Side-chain edits to an antibody Fv directed at ribonuclease VapC

The target is ribonuclease VapC from the Terrabacteria group: MKGLLDTSVFVAREQERPLGALPEDNAVSVITVGELRLGVLMSDDPDDRARRLATVTDVEREFEVIPIDERVVREFARLVAAARRAGRRPATTDALIAATAAAHGLTIYTQNAGFRLFASIDVVIV

The starting Fv, numbered sequentially along each chain, is: VH: DVKLVESGGGLVKLGGSLKLSCAASGFTISNYIMSWVRQTPEKRLELVAVILDSGNLTYYPDTVKGRFTISRDNAQNTLYLQMSSLKSEDTALYYCARDDGEGAYAMAYWGQGTTLTVSS VL: DVVMTQTPLSLPVSLGDQASISCRSSQSLLITYVDNSLHWYLQKPGQSPKLLIYKASNRASGVPDRFSGSGSGTDFTLKISRVEAEDLGVYFCSQNLQDPVTFGGGTKLEIK

Folding the sequences together gives this model.
């Protein structure tokens, strides 16, 4: 089973927070890479910045980074439309990550419960 | 307008049972995470049950697991808490709550609460 | 369980004062580098709790801008820039990153 690890998994590792079991084969969204790089740029503390840079560098080297293409955009529209019809307002970055999972038949592994807004996506809270 | 109205509280003997109801209006209950939260006589807030919007997954802290059951009736738009084997520490004001709808899952809407008193 | 510790337990103020309430968690609540699973509630006398701040710093709908939240990781602060009579009550912080959801013990904002 191939997983899509979201940003919260890598933050949990940095914060030494407990994580549940992850699958052996994993990818990340380009959106997650963007969020990790944002964390580097937003850090005022040199030690935190160095730690965050090491994290994103390792992620870019160790994982398949899945881009946003036309299939992902179609899934994004579908997922957001369904959520809005249900009266919910998902975060755009979460919706793009969820759309990546939908387009590629992946299960999301995350500590971010916000992914449960997307009823047609397999989500494992770790 | 989002509205939650709890009912069914009362005085119950140790070891007894009681079912609480929460009537919801202004939204479809199955689209949201719904929770029961109690406020003890000491004014502490404690989660007692959660039912997730999809998959009908439930969660209970160890203090009530096996004794309390959260459920919902989507046709009546009503949340329930079935309580059994009641203990004196279950005495509290019980609120139902709905999440924010935006993925933080903060408890954005609360009812007025219903009181359970457990007596010996 | 994640322990949420609030200080002070009671905060007497005069109307118009600035008030500051601290919340500390036993583990980091950082989800992303900009989001934390930390929320603030106000329970006014005789009322149910109401959401004030979500994800550490975002005001809930209808909450005046004199309320602000800050902090990250394990240390969080709620500030009220000019206390009004309607702000009196008990403030609770809460985390929902790790099950079960847990609450701080509360801070009572009251007139001295």
């Amino acid at each position: 089973m191939k997983g899509l690890l979201d940003t919260s998994v890598f933050v949990a590792r940095e914060q030494e927070r407990p994580l549940g079991a992850l699958p052996e084969d994993n990818a990340v969204s380009v959106i997650t890479v963007g969020e990790l790089r944002l964390g580097v740029l937003m850090s005022d503390d040199p030690d935190d910045r160095a730690r965050r840079l090491a994290t994103v560098t390792d992620v870019e080297r160790e994982f398949e980074v899945i881009p946003i293409d036309e299939r992902v955009v179609r899934e994004f529209a579908r997922l957001v439309a369904a959520a809005r019809r249900a009266g919910r307002r998902p975060a755009t970055t979460d919706a793009l990550i969820a759309a990546t999972a939908a387009a590629h038949g992946l299960t999301i592994y995350t500590q971010n419960a916000g992914f449960r807004l997307f009823a047609s996506i397999d989500v494992v809270i770790v | 307008d989002v509205k939650l109205v709890e009912s069914g509280g009362g005085l119950v003997k140790l070891g007894g049972s009681l079912k609480l109801s929460c009537a919801a209006s202004g939204f479809t209950i199955s689209n949201y995470i719904m929770s029961w939260v109690r406020q003890t006589p000491e004014k502490r807030l404690e989660l007692v049950a959660v039912i997730l919007d999809s998959g009908n997954l439930t969660y209970y802290p160890d203090t009530v697991k096996g004794r309390f059951t959260i459920s919902r009736d989507n046709a009546q738009n009503t949340l329930y808490l079935q309580m059994s084997s009641l203990k004196s520490e279950d005495t509290a004001l019980y609120y139902c709550a709905r999440d924010d709808g935006e993925g933080a899952y903060a408890m954005a809407y609360w009812g007025q609460g219903t009181t359970l008193t457990v007596s010996s | 369980d994640v322990v949420m510790t609030q200080t002070p337990l009671s905060l007497p103020v005069s109307l118009g004062d600035q008030a500051s309430i601290s919340c500390r968690s036993s583990q980091s609540l950082l989800i992303t580098y900009v989001d934390n699973s930390l929320h603030w509630y106000l329970q006014k006398p005789g009322q149910s709790p109401k959401l004030l701040i979500y994800k550490a710093s975002n005001r809930a709908s209808g909450v005046p801008d004199r309320f602000s939240g800050s902090g990250s990781g394990t240390d969080f602060t709620l500030k009220i820039s000019r206390v009004e009579a309607e702000d009196l009550g008990v403030y609770f912080c809460s985390q929902n990153l790790q099950d079960p959801v847990t609450f701080g013990g509360g801070t009572k904002l009251e007139i001295k």

Nothing here is measured; all structures and outcomes are computed predictions.

(1) The first mutant has leucine in place of both heavy-chain Tyr105 and light-chain Ile31, and phenylalanine in place of light-chain Val34. Its predicted binding improves on the starting design. Light-chain Phe34 lies against target Leu38, Gly39 and Met42, where valine only grazes Leu38, and light-chain Leu31 reaches target Ser8 and Gln111 as well as Asn112. Heavy-chain Leu105 gives up tyrosine's hydrogen bonds and touches only target Ala113. Covering the nonpolar helical patch plausibly outweighs that loss, although no edit is isolated. All three are carried forward as the baseline.

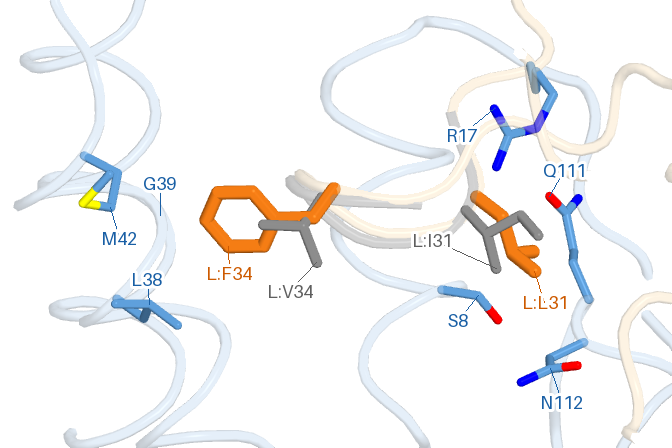
Leucine in place of light-chain Ile31 and phenylalanine in place of light-chain Val34, near target Ser8, Leu38, Met42 and Asn112, with old side chains gray, new ones orange and target residues blue. Only one of the repeated predictions is pictured each time, with dashes for its possible hydrogen bonds; only those that persist from model to model count as bonds in the text.

(2) This mutant has glutamine in place of heavy-chain Leu105, histidine in place of light-chain Leu31 and tryptophan in place of light-chain Tyr33. It is predicted to associate far less readily than the baseline. No reliable bound arrangement emerges, so new contacts cannot explain the decline. Among the residues replaced, light-chain Tyr33 sits between target Val11, Leu36, Gly39 and Arg52 and hydrogen-bonds to Glu14. The edits are discarded.

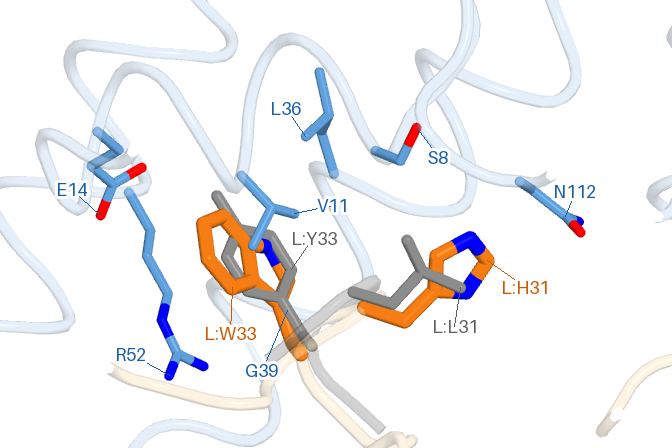
Tryptophan in place of light-chain Tyr33 and histidine in place of light-chain Leu31, with target Ser8, Glu14, Leu36 and Asn112.

(3) Judged against the baseline, threonine in place of light-chain Ser28 and phenylalanine in place of light-chain Leu31 confer greatly diminished predicted binding. Threonine keeps the hydrogen bond to target Gln15, but the bond from its backbone to target Arg17 disappears. Phenylalanine retains target Asn112 while losing Ser8 and Gln111, suggesting that a rigid ring fits less well than leucine. A new salt bridge from heavy-chain Asp53 to target Arg88 does not compensate, and the baseline stands.

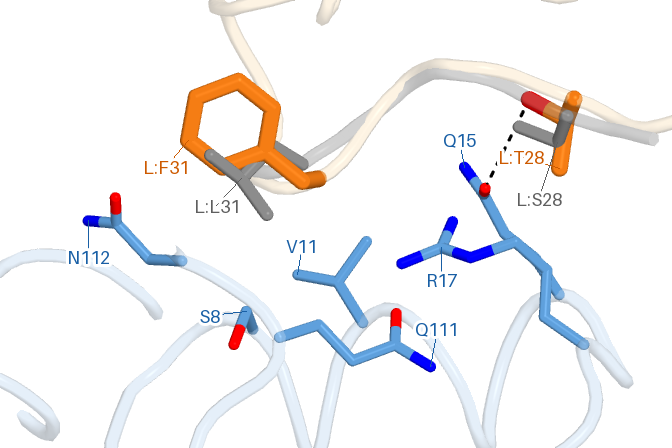
Phenylalanine in place of light-chain Leu31 and threonine in place of light-chain Ser28, with target Ser8, Gln15, Arg17 and Asn112.

(4) With isoleucine in place of heavy-chain Tyr32 and arginine in place of light-chain Ser28, modelled binding is sharply diminished. Isoleucine exchanges a hydrogen bond to the backbone of target Gly87 for contact with Arg88. Arginine loses serine's hydrogen bonds to target Gln15 and Arg17, and light-chain Leu30 leaves target Val11. A long cationic side chain may be ill suited beside target Arg17, though either edit could be responsible. Neither is kept.

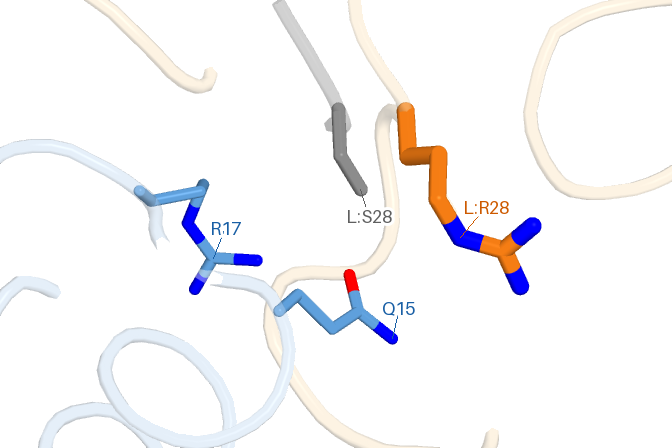
Arginine in place of light-chain Ser28, beside target Gln15 and Arg17.

(5) According to the prediction, a mutant with proline in place of heavy-chain Leu105 and glutamine in place of light-chain Leu97 binds far worse than the baseline. Proline touches target Gly114 instead of Ala113, while glutamine keeps leucine's partners, target Arg17 and Gln111. Although contacts form elsewhere, heavy-chain Tyr32 loses its hydrogen bond to target Gly87, and light-chain Ser28 its backbone bond to target Arg17. The harm may therefore be indirect. Both edits are dropped.

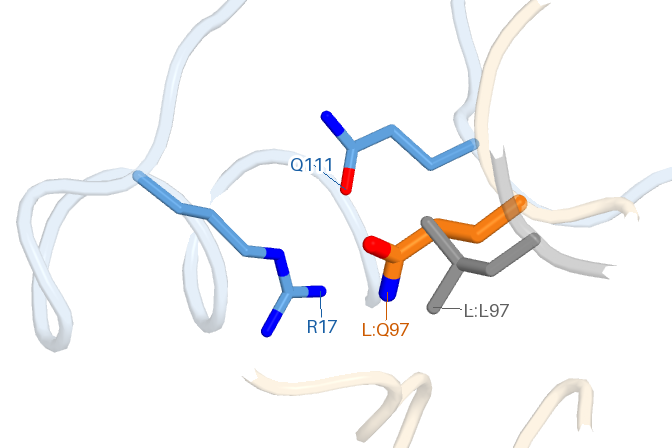
Glutamine in place of light-chain Leu97, beside target Arg17 and Gln111.

(6) For the mutant with isoleucine in place of both heavy-chain Leu52 and light-chain Thr32, the computed strength of binding persists at about the baseline level. Heavy-chain Ile52 rests on target Arg116, as its isomer does. Light-chain Ile32 meets target Thr7 and Ser8, whereas threonine merely brushes Val11. Nonpolar contact with these small polar residues may be worth little, and the baseline is unchanged.

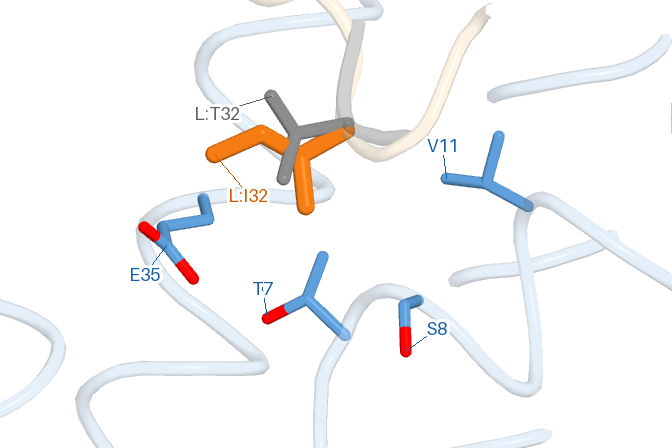
Isoleucine in place of light-chain Thr32, with target Thr7, Ser8 and Val11.

(7) Three heavy-chain edits come together: aspartate in place of Ile33, leucine in place of Gly101 and proline in place of Leu105. The prediction is essentially no change from the baseline. Aspartate gains a salt bridge with target Arg116, and leucine trades glycine's backbone hydrogen bond with target Arg89 for packing against Ala113, Arg116 and Leu117. Proline makes no lasting contact, and heavy-chain Tyr32 loses its bond to target Gly87. Gains and losses appear to cancel, and none of the edits is retained.

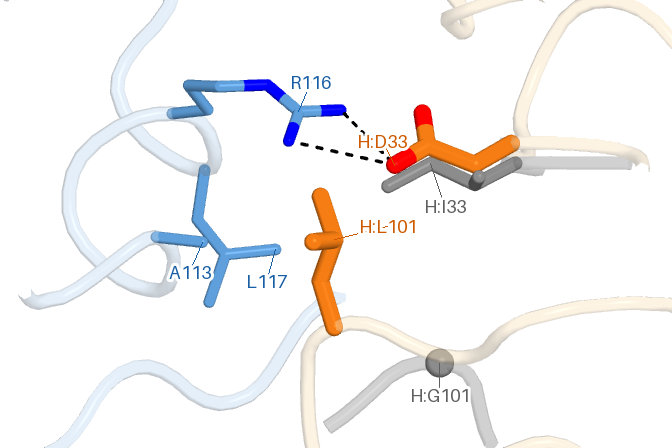
Leucine in place of heavy-chain Gly101 and aspartate in place of heavy-chain Ile33, near target Ala113, Arg116 and Leu117, with the old binder laid onto the new pose.

(8) A mutant with phenylalanine in place of heavy-chain Tyr32 and methionine in place of light-chain Leu30 is expected to associate more readily than the baseline. Lacking the hydroxyl, phenylalanine forgoes the hydrogen bond to target Gly87 and leans on Arg88. Methionine preserves the contacts with target Val11 and Gln15 and the backbone bond to Arg17. Isoleucine makes the same exchange as phenylalanine in mutant 4, so contacts alone do not explain the gain; the flat ring or the flexible methionine may fit more closely. Both edits enter the baseline.

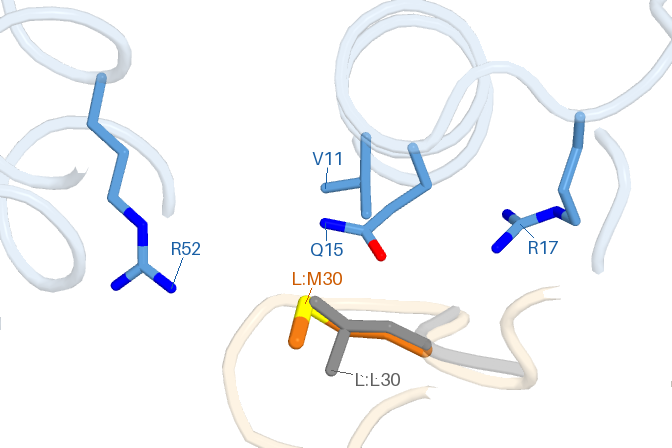
Methionine in place of light-chain Leu30, with target Val11, Gln15 and Arg17.

(9) Relative to the baseline, valine in place of heavy-chain Ile29 and tyrosine in place of heavy-chain Leu105 confer no appreciable change in predicted binding. Neither residue at position 29 steadily engages the target, and the restored tyrosine touches target Gly114 and Leu117 rather than Ala113. This suggests that the gain in mutant 1 owes more to its light-chain edits. The baseline is retained.

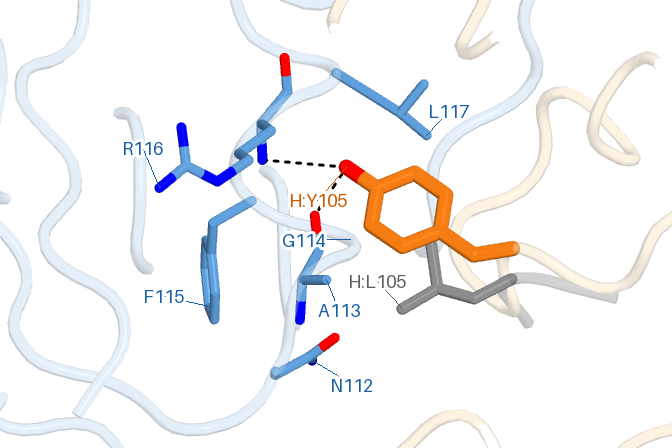
Tyrosine in place of heavy-chain Leu105, with target Ala113, Gly114 and Leu117.

(10) With methionine in place of both heavy-chain Ser54 and light-chain Ser37, modelled binding is enhanced. Heavy-chain Met54 reaches target Leu117, where serine has no stable partner, and heavy-chain Asp99 recovers its original salt bridge with target Arg88. Light-chain residue 37 makes no persistent target contact in either form. The new hydrophobic pairing is the simplest explanation, although an indirect light-chain effect remains possible. This mutant becomes the baseline.

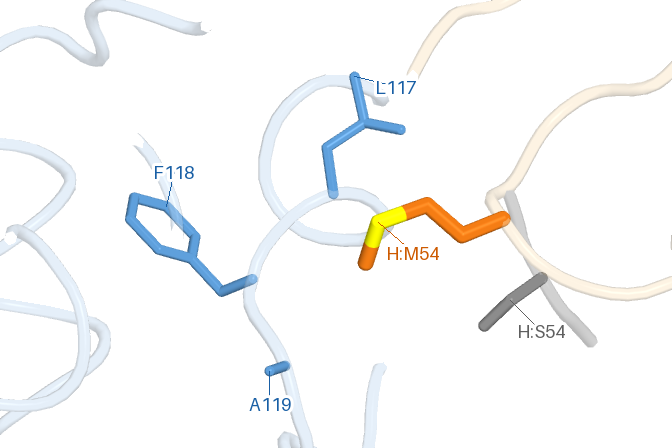
Methionine in place of heavy-chain Ser54, near target Leu117, Phe118 and Ala119.

(11) In the prediction, the mutant with asparagine in place of heavy-chain Leu105 and tyrosine in place of light-chain Leu31 binds worse than the baseline. Both new residues hydrogen-bond to target Asn112, and tyrosine also to Asp6. However, the leucines' packing against target Gln111, Ala113 and Gly114 is lost, as is that of heavy-chain Met54 against target Leu117. The added bonds may not repay the lost packing and the cost of stripping water from polar groups. The edits are set aside.

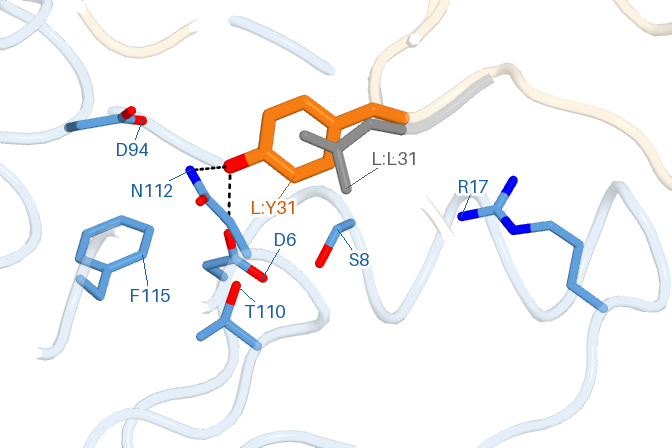
Tyrosine in place of light-chain Leu31, with target Asp6, Ser8 and Asn112.

(12) For the mutant with serine in place of both heavy-chain Met54 and Leu105, the expected strength of binding shrinks. Neither serine holds the former contacts, with target Leu117 and with Ala113 and Gly114 respectively, and heavy-chain Asp53 leaves target Arg116. Serine is probably too short to cover this surface, though the two effects cannot be separated. The baseline stands.

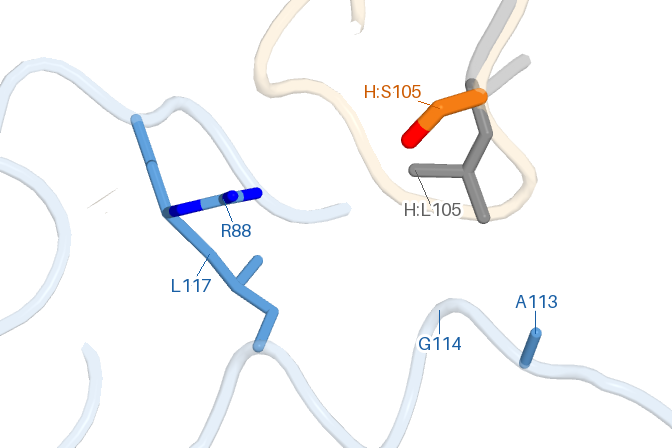
Serine in place of heavy-chain Leu105, with target Ala113, Gly114 and Leu117.

(13) Phenylalanine in place of heavy-chain Leu52, together with tryptophan in place of light-chain Tyr33, gives a predicted regression from the baseline. Phenylalanine only skims target Arg116, on which leucine rests, and heavy-chain Asp53 and Met54 lose their packing. Tryptophan keeps tyrosine's neighbours and adds target Gln15, but lacks the hydrogen bond to Glu14, while light-chain Met30 parts from target Val11. The larger rings may displace adjacent residues, and neither is adopted.

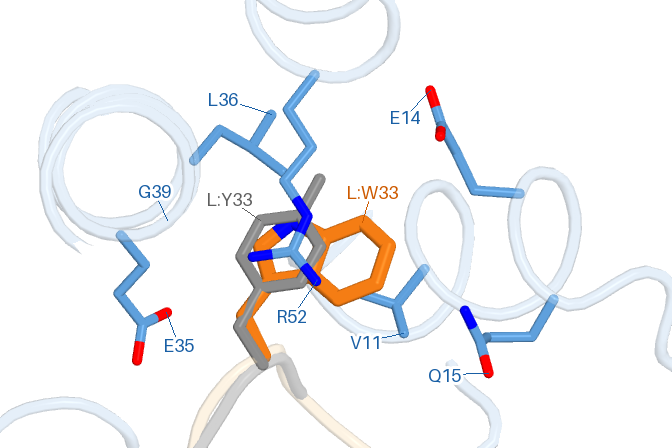
Tryptophan in place of light-chain Tyr33, among target Val11, Glu14, Leu36 and Arg52.

(14) A mutant with glutamate in place of heavy-chain Asp99 and arginine in place of heavy-chain Leu105 is computed to associate about as readily as the baseline. Glutamate maintains the salt bridge with target Arg88, and arginine still touches target Ala113, though not Gly114. The charge pair seems to tolerate a longer acid. Neither edit is carried forward.

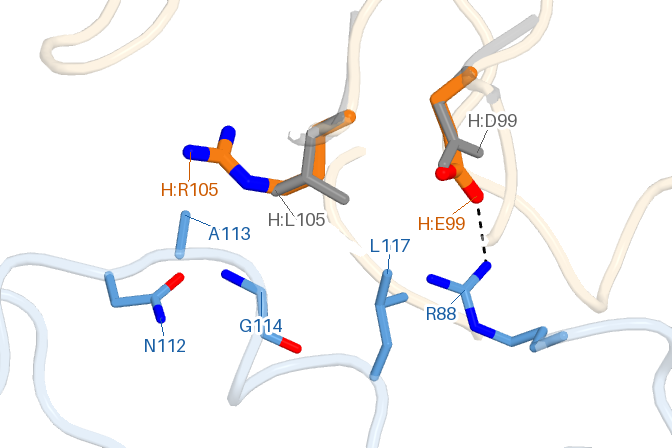
Arginine in place of heavy-chain Leu105 and glutamate in place of heavy-chain Asp99, with target Arg88, Ala113 and Gly114.

The best design overall is mutant 10, which includes the edits of mutants 1 and 8 and is predicted to bind far better than the start: VH: DVKLVESGGGLVKLGGSLKLSCAASGFTISNFIMSWVRQTPEKRLELVAVILDMGNLTYYPDTVKGRFTISRDNAQNTLYLQMSSLKSEDTALYYCARDDGEGALAMAYWGQGTTLTVSS VL: DVVMTQTPLSLPVSLGDQASISCRSSQSLMLTYFDNMLHWYLQKPGQSPKLLIYKASNRASGVPDRFSGSGSGTDFTLKISRVEAEDLGVYFCSQNLQDPVTFGGGTKLEIK

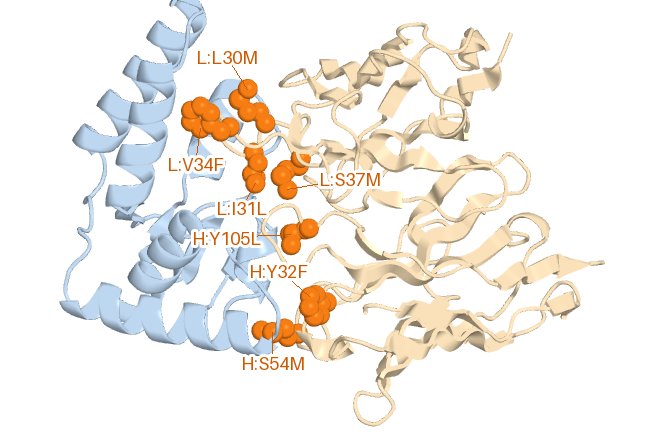
The final complex, with the target pale blue, the binder pale orange and side chains that differ from the start as orange spheres.

The predictions favor a first light-chain loop fitted closely to the target's helices. Light-chain Ser28 and Tyr33 supply hydrogen bonds to target Gln15, Arg17 and Glu14, while nonpolar light-chain Met30, Leu31 and Phe34 cover the surfaces around target Val11, Asn112 and Met42 respectively. On the heavy chain, they favor phenylalanine at 32 and an acid at 99 beside target Arg88, an aliphatic residue at 52 against target Arg116, and a long nonpolar one at 54 reaching target Leu117. Heavy-chain position 105 is more permissive, accepting leucine, tyrosine or arginine.

Because every mutant combines edits, what to avoid is inferred. Weaker predicted binding accompanies rings at light-chain 31 or heavy-chain 52, tryptophan at light-chain 33, replacement of light-chain Ser28, and serine, asparagine or glutamine at heavy-chain 105. Overall, the predictions favor extending nonpolar packing while preserving the light chain's hydrogen bonds, particularly that from the Ser28 backbone to target Arg17.